Interviewer: The target is a bacterial thiol peroxidase, with this sequence: MTQQITLKGNATEVEGQLPSPGDRLPDFKLTGANLRDVALADFAGKRKIFNIFPSMDTPTCALSVKRFNAEVDALDNIALLQISADLPFAHSRFCTAEGLENGTTLSMMRDKRFGQDYGVLIANGPMAGLCARAVIVADEQGTVLHSELVPEIGQEPNYEDALAALKV

The starting minibinder is: DARLELLRAMHKNAQNDLARVLQLMVLRKAEAIEAYRNGTGGEREEIVRKYRALMARAKRKQKRLEKRIRELKVKVAIQEREVRRRHQ

Designer: Everything said here about binding comes from computed structures and outcomes, not from measurements.

Interviewer: What happens when the binder's Arg64 changes to Ala?

Designer: That is predicted to diminish binding sharply. From the binder's second helix, Arg64 forms a salt bridge with the target's Asp76, hydrogen bonds to the backbone of Asp73 and rests against Ala74. Alanine has neither the reach nor the charge for this, which probably explains why the mutant cannot be placed reliably on the target. The starting design remains the template.

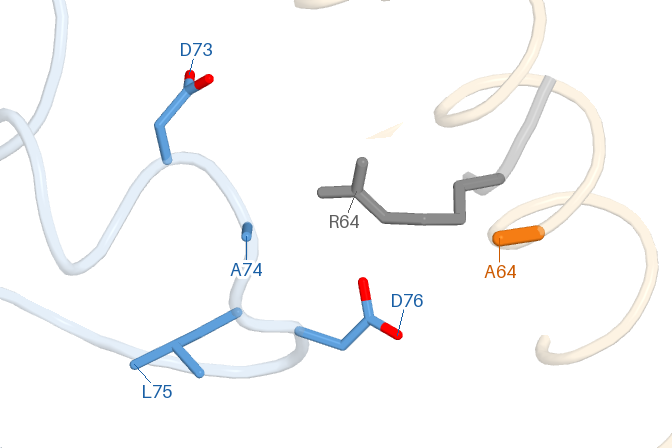
Arg64 to Ala near the target's Asp73, Ala74 and Asp76, with the old side chain gray, the new one orange and target residues blue. Only one of the repeated predictions is pictured each time, with dashes for its possible hydrogen bonds; a bond that most other predictions lack is treated as absent in the text.

Interviewer: And Arg28 to Tyr, in the first helix?

Designer: This change is predicted to diminish binding. Arg28 pairs with Glu101, an acidic loop residue of the target, and with tyrosine the binder's position becomes uncertain. A neutral ring cannot form a salt bridge, so the lost charge is the likely cause. Arginine stays.

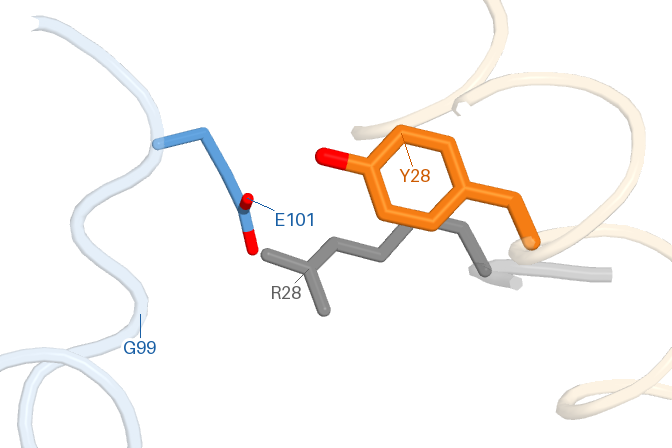
Arg28 to Tyr, beside the target's Gly99 and Glu101.

Interviewer: How does Met10 to Ser fare?

Designer: Serine is predicted to diminish binding, so the template keeps methionine. Met10, in the first helix, only grazes the target's Gly45 and Asn77, yet the mutant has no dependable docking arrangement. Such faint contacts hardly explain that, though methionine's flexible, nonpolar chain may fill the space better than a small polar group.

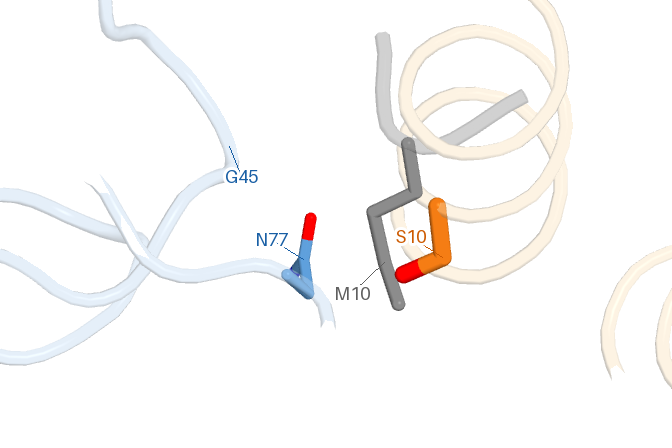
Met10 to Ser, with the target's Gly45 and Asn77.

Interviewer: What about Arg68 to Tyr?

Designer: It is predicted to boost binding, and this mutant becomes the template. Arg68, in the second helix, lies against the target's Asp76 and Asn77 without forming a salt bridge. Tyrosine touches the same residues, so the contacts alone don't account for the gain. A flat, stiffer side chain may simply cover that loop better.

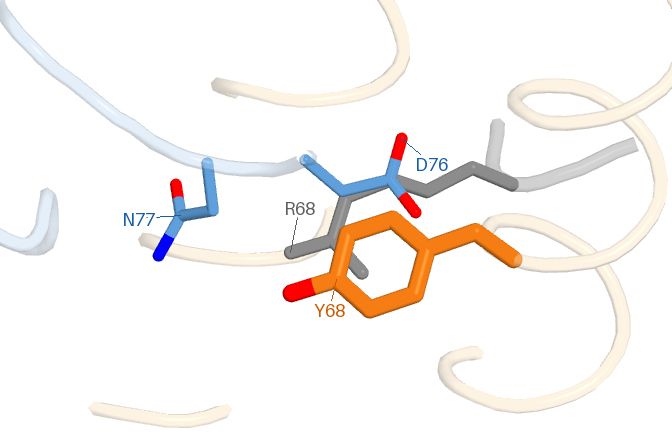
Arg68 to Tyr, next to the target's Asp76 and Asn77.

Interviewer: Suppose Asp17 changes to Glu.

Designer: Although the charge is the same, that is predicted to diminish binding greatly. Asp17, in the first helix, makes a salt bridge with the target's Lys46, whereas the mutant finds no trustworthy placement. Glutamate is longer by a methylene group, so I infer that the pairing depends on precise spacing. Aspartate is retained.

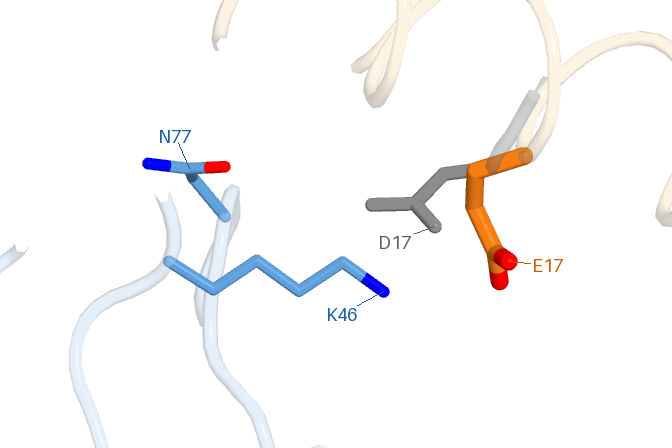
Asp17 to Glu, near the target's Lys46 and Asn77.

Interviewer: What does Leu54 to Pro do?

Designer: Predicted binding stays about the same, and the change is not adopted. Leu54, in the second helix, just brushes the target's Glu101, and proline makes no lasting contact. There seems to be little to lose at the interface here, although proline generally strains a helix.

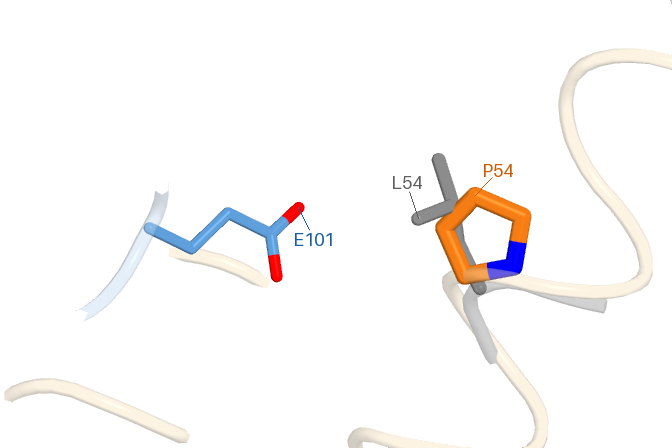
Leu54 to Pro, with the target's Glu101.

Interviewer: And changing Leu6 to Ser?

Designer: That change is predicted to diminish binding by a wide margin. Leu6, early in the first helix, leans on the target's Glu140, and with serine the complex has no well-defined arrangement. Even a charged residue has a nonpolar stem that leucine can cover, and serine is probably too short and polar to do so. Leucine stays.

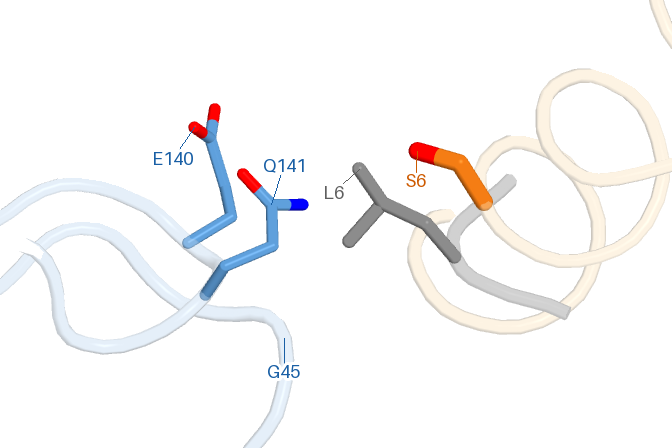
Leu6 to Ser, near the target's Gly45, Glu140 and Gln141.

Interviewer: What comes of Ala9 to Leu?

Designer: Leucine is predicted to boost binding, and it joins Tyr68 in the template. Ala9, about a helical turn from Leu6, scarcely reaches the target's Gly45, while leucine settles against both Ala44 and Gly45. These small residues leave the loop's backbone accessible, so a larger nonpolar side chain plausibly buries surface that alanine leaves open.

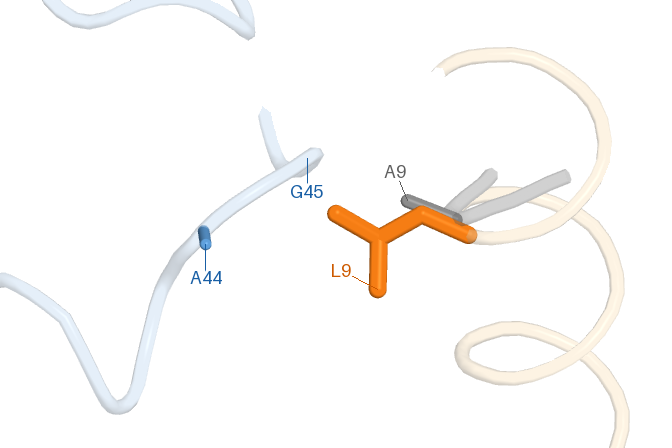
Ala9 to Leu, beside the target's Ala44 and Gly45.

Interviewer: How about Asn13 to Tyr?

Designer: The mutant is predicted to diminish binding and is set aside. Asn13, in the first helix, hydrogen bonds to the backbone of the target's Ala44 and touches Lys46. Tyrosine preserves those interactions and adds contact with Gly45, as does the binder's Leu6. However, the binder's Leu9 loses Ala44 and Gly45, and its Met10 loses Asn77. The ring appears to gain its place at its neighbors' expense.

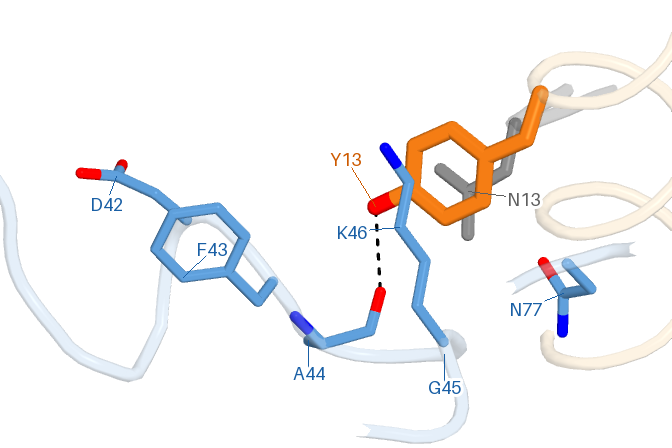
Asn13 to Tyr, by target residues including Ala44, Gly45, Lys46 and Asn77.

Interviewer: What is the effect of Leu24 to Lys?

Designer: Binding is predicted to be essentially unchanged. Leu24, in the first helix, sits against the target's Glu101, and lysine instead hydrogen bonds to that residue's backbone, with no salt bridge to its side chain. This looks like an even trade of packing for a polar contact, and the template keeps leucine.

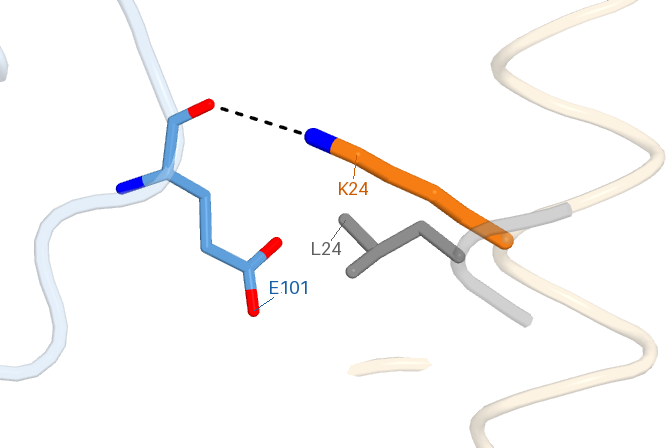
Leu24 to Lys, next to the target's Glu101.

Interviewer: And if Lys61 becomes His?

Designer: Histidine is predicted to diminish binding severely. In the template, Lys61 reaches from the second helix to form a salt bridge with the target's Asp73 and a hydrogen bond with Asn102. The mutant cannot be docked with any certainty. Histidine is shorter and mostly uncharged at neutral pH, so it probably cannot link that helix and loop of the target. Lysine remains.

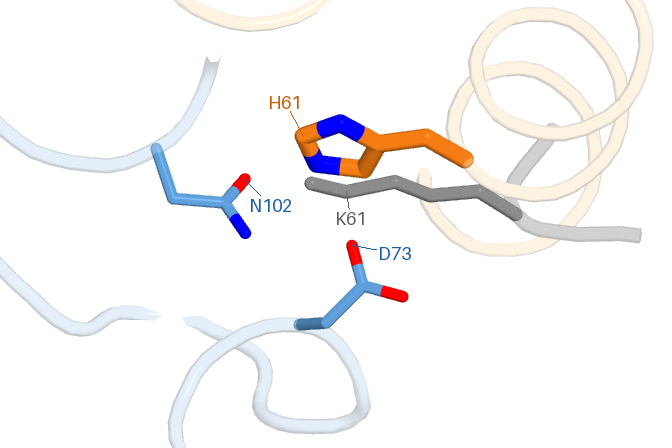
Lys61 to His, with the target's Asp73 and Asn102.

Interviewer: What does Ala58 to Lys bring?

Designer: It is predicted to boost binding, so Lys58 enters the template. Alanine at this spot in the second helix has no consistent contact with the target, but lysine reaches Glu101 and forms a salt bridge. The binder's Arg28 also pairs with that glutamate, so the gain likely comes from holding it from both helices.

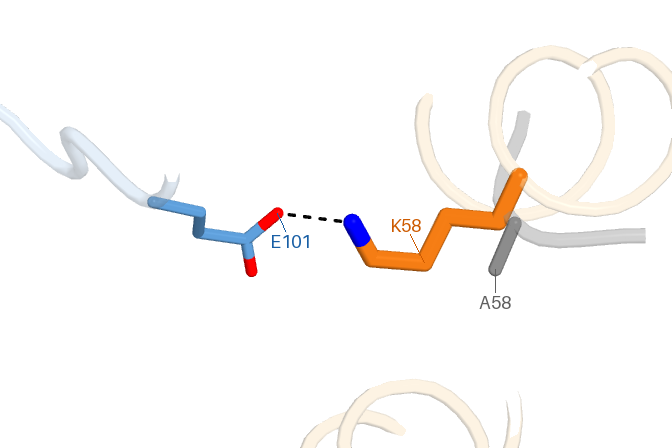
Ala58 to Lys, near the target's Glu101.

Interviewer: How does Asn13 to Glu turn out?

Designer: This is predicted to diminish binding markedly, and asparagine stays. Glutamate still touches the target's Lys46, but forms no salt bridge and loses the hydrogen bond to Ala44's backbone. The binder's Lys61 also gives up Asp73 and Asn102, bonding to the backbone of Leu75 instead. Together with the tyrosine result, this suggests that position 13 needs a side chain that is both compact and able to donate a hydrogen bond.

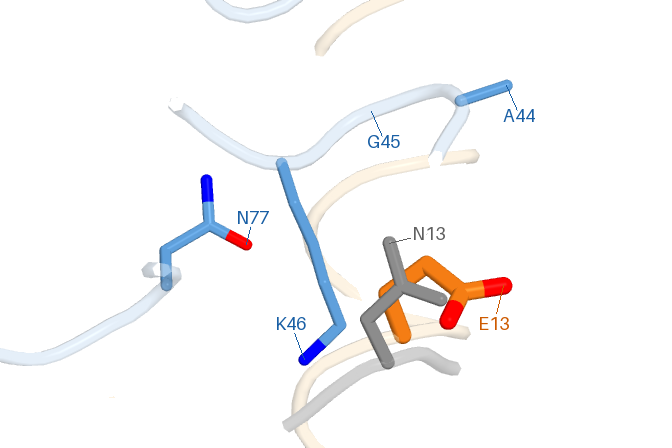
Asn13 to Glu, near the target's Ala44, Gly45, Lys46 and Asn77.

Interviewer: What about Ile47 to Thr?

Designer: The prediction shows no appreciable change in binding. Neither isoleucine nor threonine at this position in the second helix makes a regular contact with the target, which is presumably why the added polarity matters little. The template is unaltered.

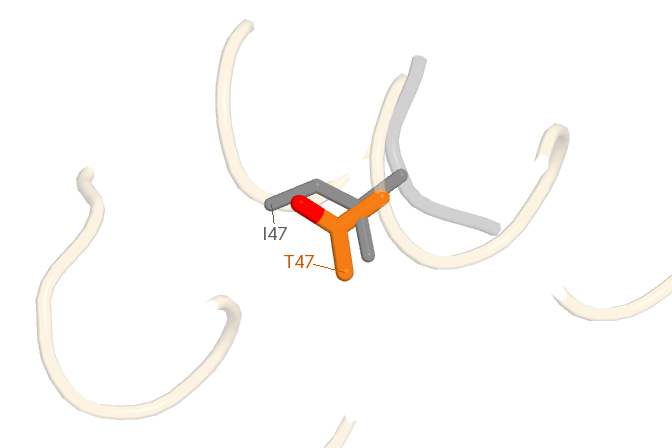
Ile47 to Thr, with no target residue close enough to be drawn.

Interviewer: And Glu45 to Arg in the binder?

Designer: Reversing that charge is predicted to leave binding roughly level, so glutamate stays. This second-helix position does not engage the target with either side chain. Elsewhere, the binder's Arg64 loses its packing against the target's Asp76, apparently at little cost. Positive charge seems to offer no benefit without a partner in reach.

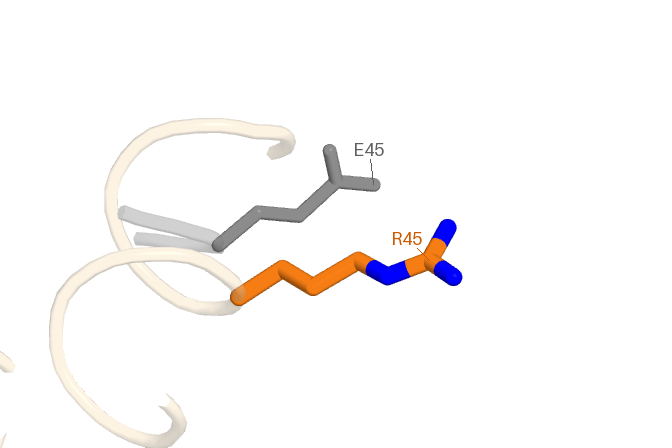
Glu45 to Arg, with no target residue near enough to be shown.

Interviewer: What happens with Met10 to Trp?

Designer: Tryptophan is predicted to diminish binding substantially and is not kept. In the current template, Met10 nestles against the target's Asn77. Tryptophan retains that contact, meets Gly45 and Glu140, and hydrogen bonds to Gly45's backbone. Yet the binder's Lys61 loses its bond to Asn102, and its Tyr68 comes away from Asn77. The bulky ring may shift the second helix. Since serine also fares worse, a medium-sized, flexible side chain seems to fit best.

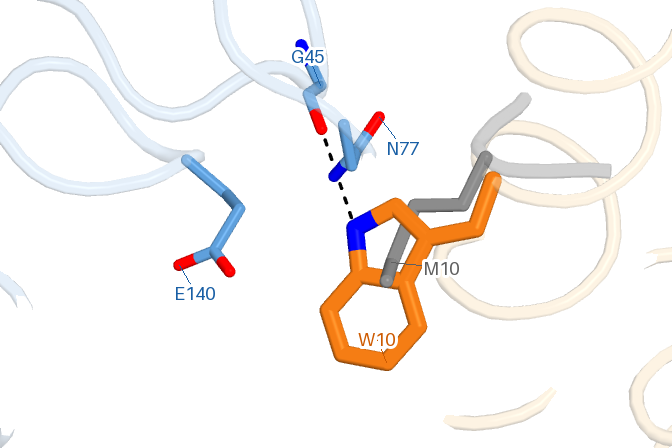
Met10 to Trp, among the target's Gly45, Asn77 and Glu140.

Interviewer: And Arg8 to Lys?

Designer: Predicted binding holds about steady. Position 8 is in the first helix, but neither side chain has a persistent contact with the target, and the charge is preserved. The interface probably has little way to tell them apart, and the template keeps arginine.

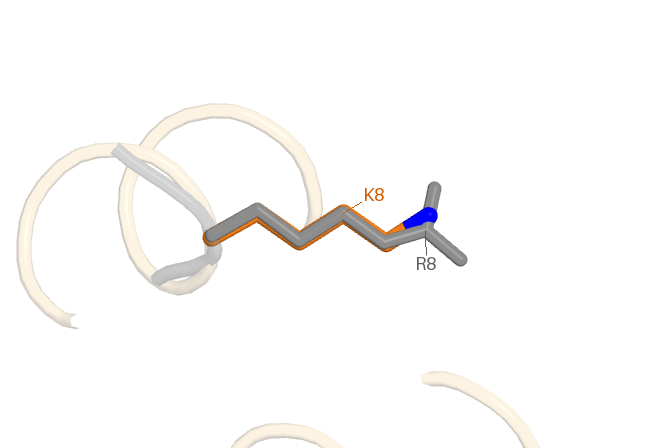
Arg8 to Lys, with no target residue within drawing range.

Interviewer: Which design comes out best overall?

Designer: The template carrying Arg68 to Tyr, Ala9 to Leu and Ala58 to Lys. Together, these changes are predicted to boost binding greatly over the start, and the modelled interface is a confident one. Its sequence is: DARLELLRLMHKNAQNDLARVLQLMVLRKAEAIEAYRNGTGGEREEIVRKYRALMARKKRKQKRLEKYIRELKVKVAIQEREVRRRHQ

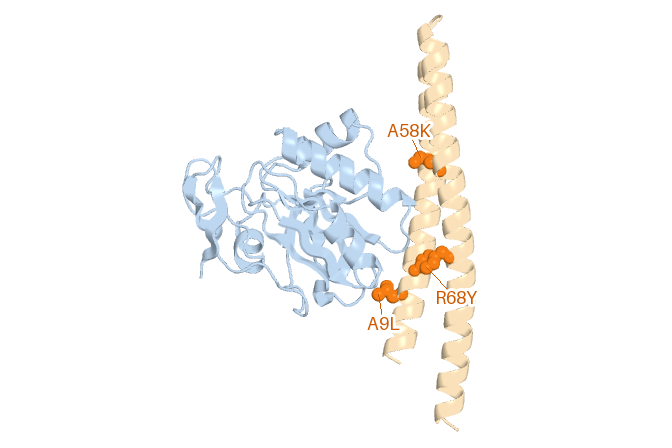
The whole final complex, with the target pale blue, the binder pale orange and the side chains that differ from the start as orange spheres.

Interviewer: What does this target want from a binder?

Designer: The predictions favor long, positively charged side chains facing its acidic residues. The binder's Arg64 pairs with the target's Asp76, Lys61 with Asp73 while also bonding to Asn102, and Arg28 and Lys58 with Glu101. In the final model, the binder's Arg57 also pairs with Asp73 and its Arg20 bonds to Glu101's backbone, though no mutant tests either.

Around the target's loop from Ala44 to Lys46, the predictions favor a close fit of short polar side chains: Asn13 for the backbone hydrogen bond and Asp17 for the salt bridge. They also favor nonpolar or aromatic cover, with the binder's Leu6 on Glu140, Leu9 on Ala44 and Gly45, Met10 on Asn77, and Tyr68 on Asp76 and Asn77. Position 24 accepts leucine or lysine, and the changes tried at 8, 45, 47 and 54 matter little.

They argue against removing the charges at 28, 61 or 64, putting serine at 6 or 10, or using glutamate at 13 or 17. Large rings at 10 and 13 are also best avoided, since their new contacts come with losses elsewhere and weaker predicted binding.